# Fitting a helical minibinder to a plasmid maintenance killer protein

A surface rich in arginine and lysine poses a double problem for a binder. These side chains end in positive charges that need water or a polar partner, yet their long stems offer hydrocarbon for packing. The site considered here, on the plasmid maintenance system killer protein from Pseudomonadota, mixes such residues with leucine, valine and proline. Every structure and every effect on binding described below comes from computation, not from experiment.

Target sequence: MIVSFADPETELIWSGRRSRKLPSDIQGVALRKLRLLNQARVLGDLRVPPGNRLEALRADRQGQHSIRINDQWRICFVWDDRGPINVEIVDYHG

Starting minibinder, 63 residues: MTPMEKLRAKGSKATSQDYNDALFEILEGLTVAHLVELDEIEGDSKAFGAYVEELVRQYEASQ

A model of the two together, with the target as the first chain:
Amino acid sequence: MIVSFADPETELIWSGRRSRKLPSDIQGVALRKLRLLNQARVLGDLRVPPGNRLEALRADRQGQHSIRINDQWRICFVWDDRGPINVEIVDYHG
Amino acid sequence: MTPMEKLRAKGSKATSQDYNDALFEILEGLTVAHLVELDEIEGDSKAFGAYVEELVRQYEASQ
Repeated sequence: MIVSFADPETELIWSGRRSRKLPSDIQGVALRKLRLLNQARVLGDLRVPPGNRLEALRADRQGQHSIRINDQWRICFVWDDRGPINVEIVDYHG
Repeated sequence: MTPMEKLRAKGSKATSQDYNDALFEILEGLTVAHLVELDEIEGDSKAFGAYVEELVRQYEASQ
């Protein structure tokens, strides 16, 4: 279960509302990925579907993981024992 | 307009965005299995569109 959000726009999308700040073309996919994140019982569950491209992040996001929305956008989070915390949709183009 | 009515109005001109918009409207009715399948077929636009239409149809019939 998602425990917390690091970003109000991510929380808005999770609540079923459209963000005016994020591109309209990623919000449907983002919500589907957030639902998968919410259902995961262990981190390894997120390897399915393989398109999630579950990744442990480095450097300034050390300790976080991400799952893919598209080539530019990801959902970043910290995996806690009770579930993902600090969930955030991030422009991660490099 | 309902999600299915919007899709039917587009017909063969429906885009990936149109299908994702419809999914956004019905997402509360989707299972994990639906979500996994949608991700796996997203690269096949014909299969993706057909599957989304079926999911939208089933959702609206259940409302």

The binder meets the target mainly through its second and third helices. Helix 2 lies against the target helix bearing Leu31 and Arg32 and reaches the loop around Arg18. Helix 3 continues along that target helix and meets the target's Val48 and Pro49 loop. Each design makes one substitution in the running best, which at first is the starting sequence.

## Around target Arg32 and along helix 2

The first design carries Leu38Gln, in helix 3, where the original leucine only grazes target Arg32. Judged against the running best, this variant's predicted hold on the target is far looser. No reliable bound arrangement emerges, so the glutamine's contacts are unknown. Since the leucine contributes so little directly, it may instead support the binder's own hydrophobic packing, a role that suits a polar amide poorly.

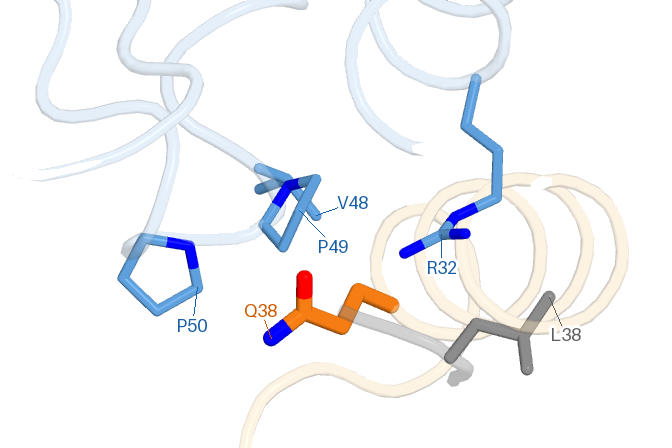
Leu38Gln laid onto the earlier design's pose, with the old side chain gray, the new one orange, and target Arg32, Val48, Pro49 and Pro50 blue. Only one of the repeated predictions is pictured each time, with dashes for its possible hydrogen bonds; the text follows the consensus of the predictions, so the two can differ.

Leu23Tyr replaces a helix 2 leucine that rests against target Arg32. With this substitution, the modelled complex seems much more loosely bound. The tyrosine lies against target Gly28 and hydrogen-bonds to Arg32, but binder Asn20 loses its own hydrogen bond to that arginine, and binder Gln17 and Leu27 part from target Asp25 and Arg35, respectively. New contacts appear, including a salt bridge from binder Glu28 to target Arg35, so the larger ring probably pushes the interface into a different, poorer fit.

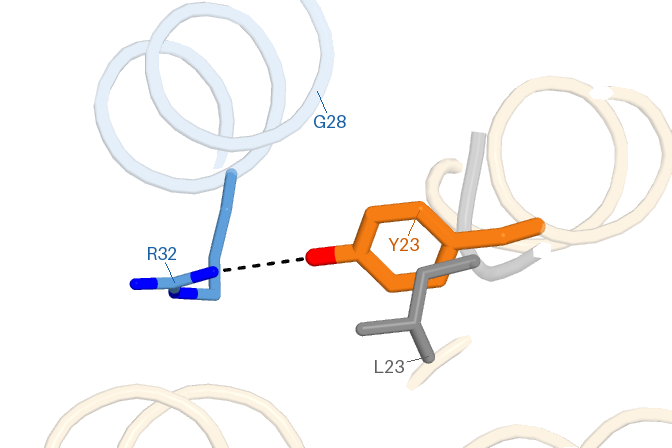
Leu23Tyr beside target Gly28 and Arg32.

Further along helix 2, Glu25Tyr changes a glutamate with no lasting target contact. In the computational screen, it is predicted to weaken binding. The tyrosine finds no steady partner either, so direct contacts do not explain the result. Removing a negative charge near a positive surface may contribute.

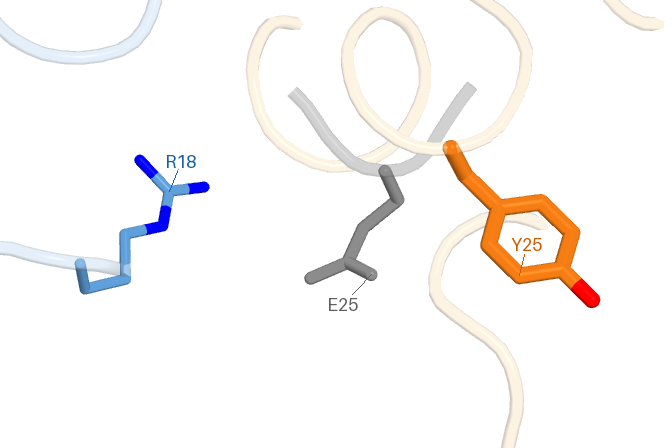
Glu25Tyr with target Arg18.

## Where helix 3 meets target Lys33

Asp39Trp puts a large aromatic ring in place of the binder aspartate that forms a salt bridge with target Lys33 and touches Pro49. Compared with the running best, the variant's computed grip is far looser, and it cannot be placed on the target with confidence. Tryptophan cannot supply the charge pairing, and its bulk may also be hard to accommodate beside the target loop.

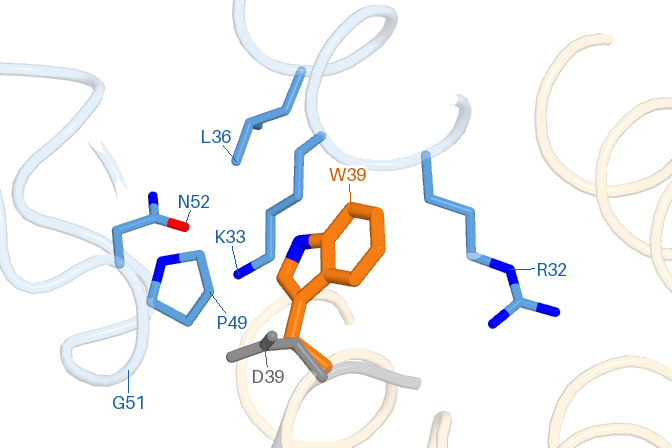
Asp39Trp among target Arg32, Lys33, Leu36, Pro49, Gly51 and Asn52.

Asp39Val exchanges the same partner of target Lys33 and Pro49 for a small, branched hydrocarbon. With valine, the predicted complex seems much more loosely bound, and again there is no dependable pose. Because a small and a large replacement both fare badly, loss of the carboxylate is a likelier shared cause than crowding alone.

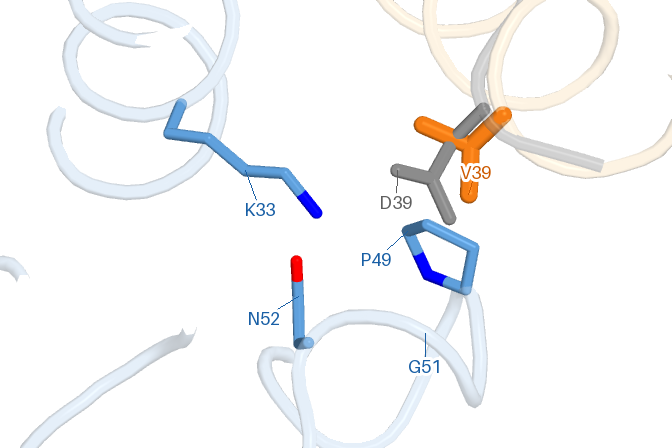
Asp39Val laid onto the earlier design's pose, near target Lys33, Pro49, Gly51 and Asn52.

## The target's Arg18 loop, its Val48 loop and the periphery

Asp21His alters the helix 2 aspartate that makes a salt bridge with target Arg18. The screen predicts that binding stays about the same, and the starting sequence remains the running best. Histidine hydrogen-bonds to Arg18, while binder Phe24 loses contact with target Arg18, Gln27 and Gly28. A hydrogen bond can apparently stand in for the charge pair here, though it brings no advantage.

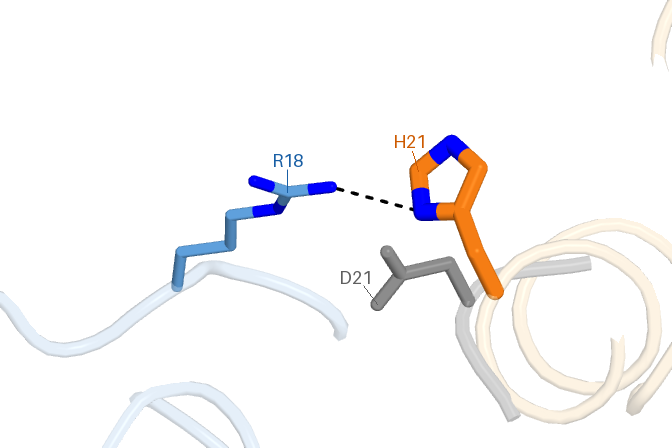
Asp21His next to target Arg18.

Glu53Val lies in binder helix 4, where the glutamate has no regular contact with the target. Against the running best, this variant's predicted hold is firmer, and the substitution is carried forward. Valine also stays clear of the target, and the only contact change is that binder Phe24 leaves target Gly28, which does not explain the gain. An indirect effect on how the binder's helices sit together is possible.

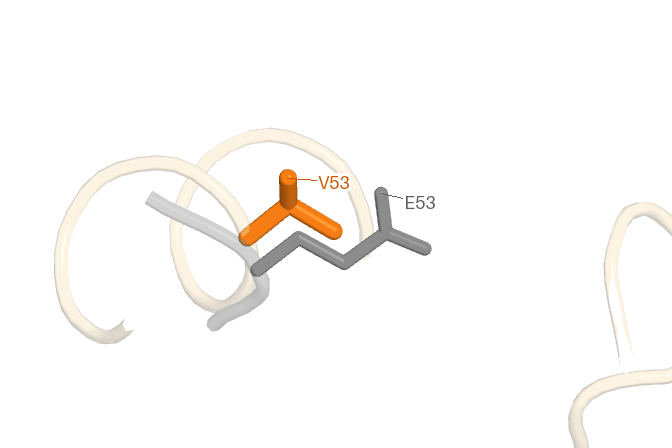
Glu53Val, with no target residue near enough to be drawn.

On this new background, Leu38Tyr places an aromatic side chain where the binder's leucine lightly brushes target Arg32. With tyrosine, the modelled complex seems far more loosely bound, and no trustworthy pose is available to inspect. Both glutamine and tyrosine bring a polar group and a different shape, which suggests that this position needs leucine's compact, nonpolar fit, perhaps to keep helix 3 in place.

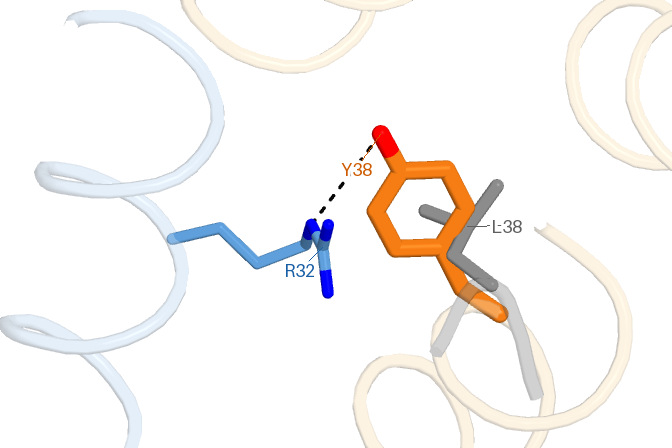
Leu38Tyr alongside target Arg32.

Ser16Arg lengthens a helix 2 side chain that has no consistent partner on the target. It is predicted to strengthen binding and joins Glu53Val in the running best. The arginine makes no steady target contact, so the interface offers no direct explanation. Arginine generally favors helices more than serine does, and it might steady the stretch that presents binder Gln17 and Asn20.

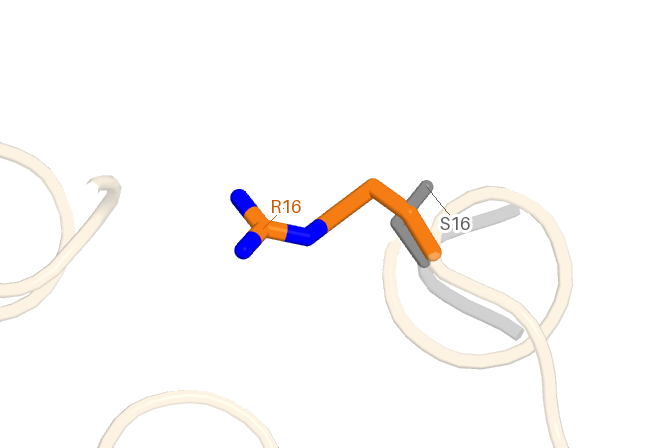
Ser16Arg, with no target residue within drawing range.

Val36Leu adds one carbon to the helix 3 residue that nestles against target Val48 and Pro49. Relative to the running best, the variant's computed hold is much looser. Leucine touches the same target residues, and contacts even appear elsewhere, among them a salt bridge between binder Glu25 and target Arg18. The contacts alone do not account for the drop. One possibility is that leucine's longer reach changes how closely helix 3 can settle against the loop.

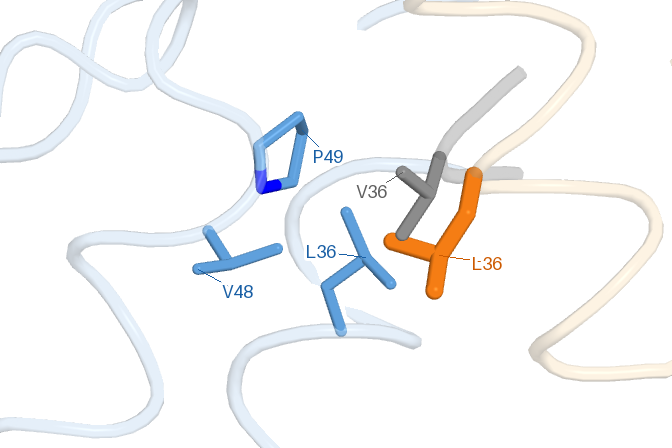
Val36Leu with target Leu36, Val48 and Pro49.

Asp21Lys reverses the charge of the binder residue paired with target Arg18. With lysine, the predicted complex seems more loosely bound. The new side chain has no stable partner, binder Gln17 loses a hydrogen bond to the backbone of target Ser24, and binder Leu35 comes away from target Arg35. Taken with the histidine design, this suggests that position 21 needs a group able to accept a hydrogen bond from arginine, whereas a charged lysine would repel it.

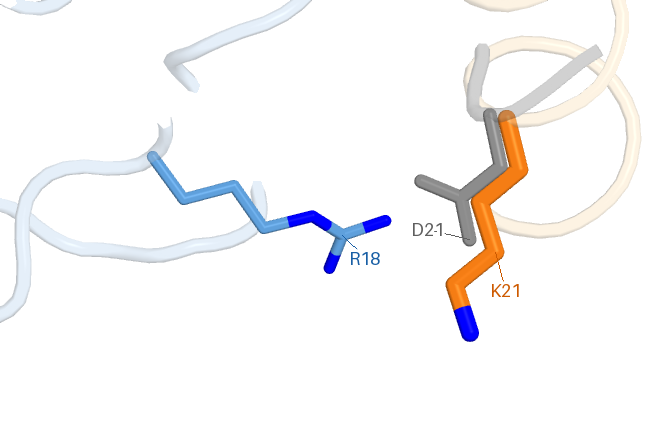
Asp21Lys near target Arg18.

## Along the target helix, from Val29 to Leu36

Asp39Trp is now made in the binder carrying Ser16Arg and Glu53Val, where the aspartate still pairs with target Lys33 and leans on Pro49. The computation predicts much weaker binding and yields no convincing placement on the target. The substitutions gained elsewhere evidently do not make up for the change, consistent with a continuing need for the salt bridge.

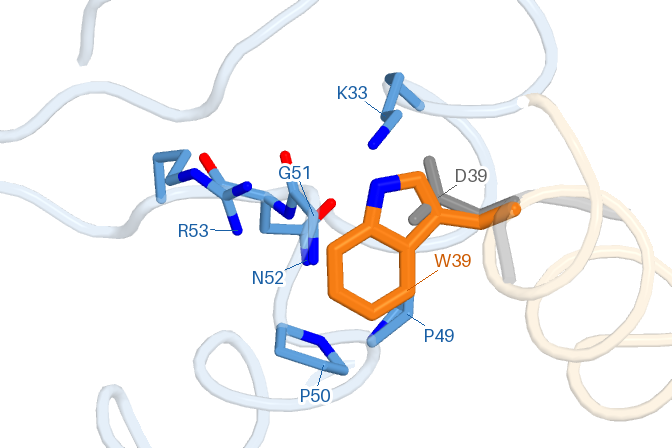
Asp39Trp laid onto the earlier design's pose, with target Lys33 and Pro49 through Arg53.

Leu27Asn puts a small amide in helix 2, where the leucine touches target Leu31 and hydrogen-bonds through its backbone to target Arg35. Judged against the running best, the variant's predicted hold is firmer, so Asn27 is kept. Asparagine preserves both interactions, and it also packs against Arg35 and makes a side-chain hydrogen bond to it. Binder Phe24 gains contact with target Arg17 and Gln27. The likely benefit is that the amide gives the arginine a polar partner without giving up the neighboring packing.

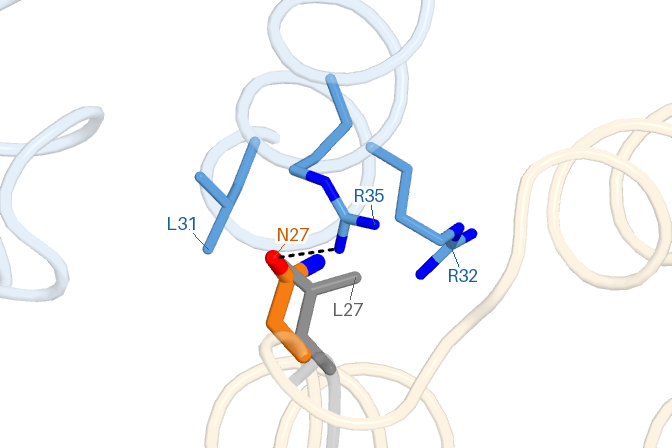
Leu27Asn with target Leu31, Arg32 and Arg35.

Glu37Arg reverses a charge on helix 3, at a glutamate that does not steadily engage the target. With arginine, the modelled complex seems about as tightly bound, and the substitution is not retained. The new residue has no lasting partner either, so the position probably faces solvent, where either charge is comfortable.

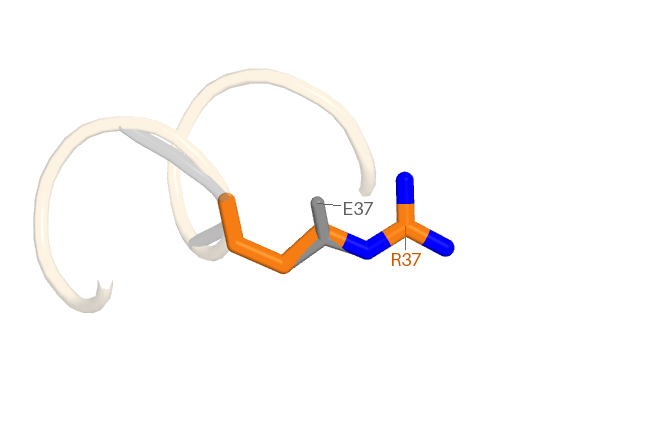
Glu37Arg, with no target residue close enough to show.

In the binder loop after helix 3, Glu42Tyr replaces a glutamate that only just reaches target Arg68. The screen predicts essentially unchanged binding, and the running best keeps its glutamate. Tyrosine settles against target Val29, apparently trading one peripheral contact for another of similar worth.

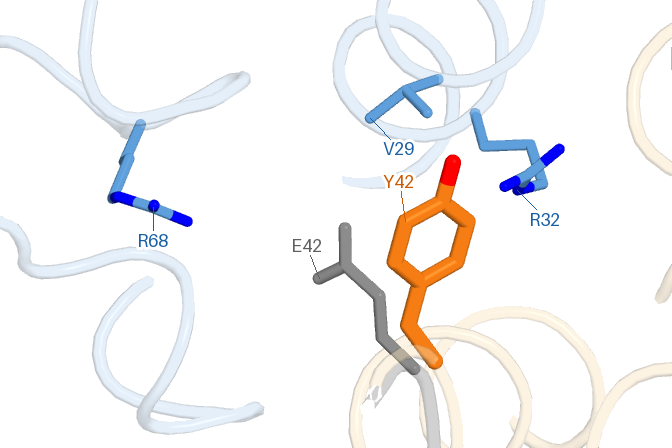
Glu42Tyr among target Val29, Arg32 and Arg68.

Leu35Trp enlarges the helix 3 leucine that fits against target Arg32, Arg35 and Leu36. Beside the running best, this variant's predicted grip is far looser. Tryptophan still touches both arginines but meets target Leu31 in place of Leu36. Target Arg32 loses binder Asn20 and Leu23 and forms salt bridges with binder Asp39 and Glu42, while the backbone hydrogen bond from binder Asn27 to target Arg35 disappears. The ring seems too large for this central position, rearranging the contacts around it.

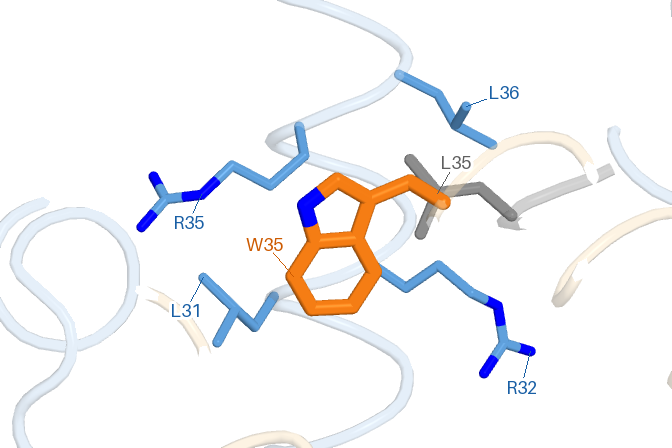
Leu35Trp with target Leu31, Arg32, Arg35 and Leu36.

## The interface as a whole

The best design of the series combines Ser16Arg, Leu27Asn and Glu53Val. It is predicted to bind far better than the starting sequence, and its interface is modelled with confidence.

Final sequence: MTPMEKLRAKGSKATRQDYNDALFEINEGLTVAHLVELDEIEGDSKAFGAYVVELVRQYEASQ

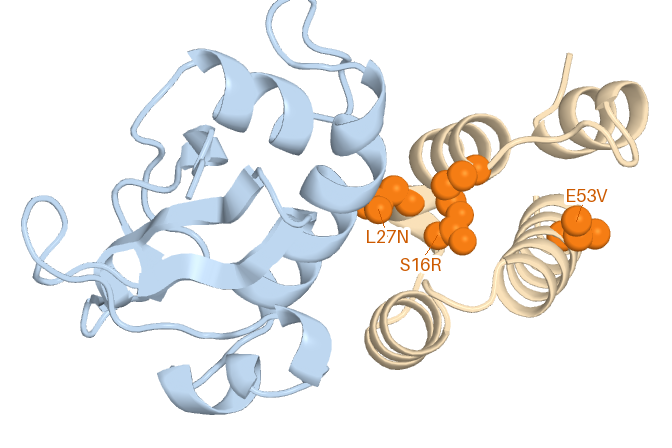
The whole final complex, with the target pale blue, the binder pale orange and the side chains that differ from the start as orange spheres.

On helix 2, the predictions favor polar partners for the target's arginines: Asn20 for Arg32, aspartate or histidine at position 21 for Arg18, and Asn27 for Arg35, which also bonds to the backbone of binder Leu30. Among these, binder Leu23 lies against target Arg32, and binder Phe24 spans target Leu31 and the Arg18 loop. Asn20 and Phe24 are never varied, so their roles rest on modelled contacts alone.

On helix 3, the predictions favor closely fitted aliphatic side chains and a carboxylate: binder Leu35 against the target helix, Val36 against target Val48 and Pro49, Leu38 in a probable supporting role, and Asp39 opposite target Lys33. Away from the contact surface, they prefer binder Arg16 and Val53, and glutamate over tyrosine at position 25, for reasons that remain uncertain. They argue against large rings at binder positions 23 and 35, leucine at 36, glutamine or tyrosine at 38, hydrophobic replacements at 39, and a lysine facing target Arg18.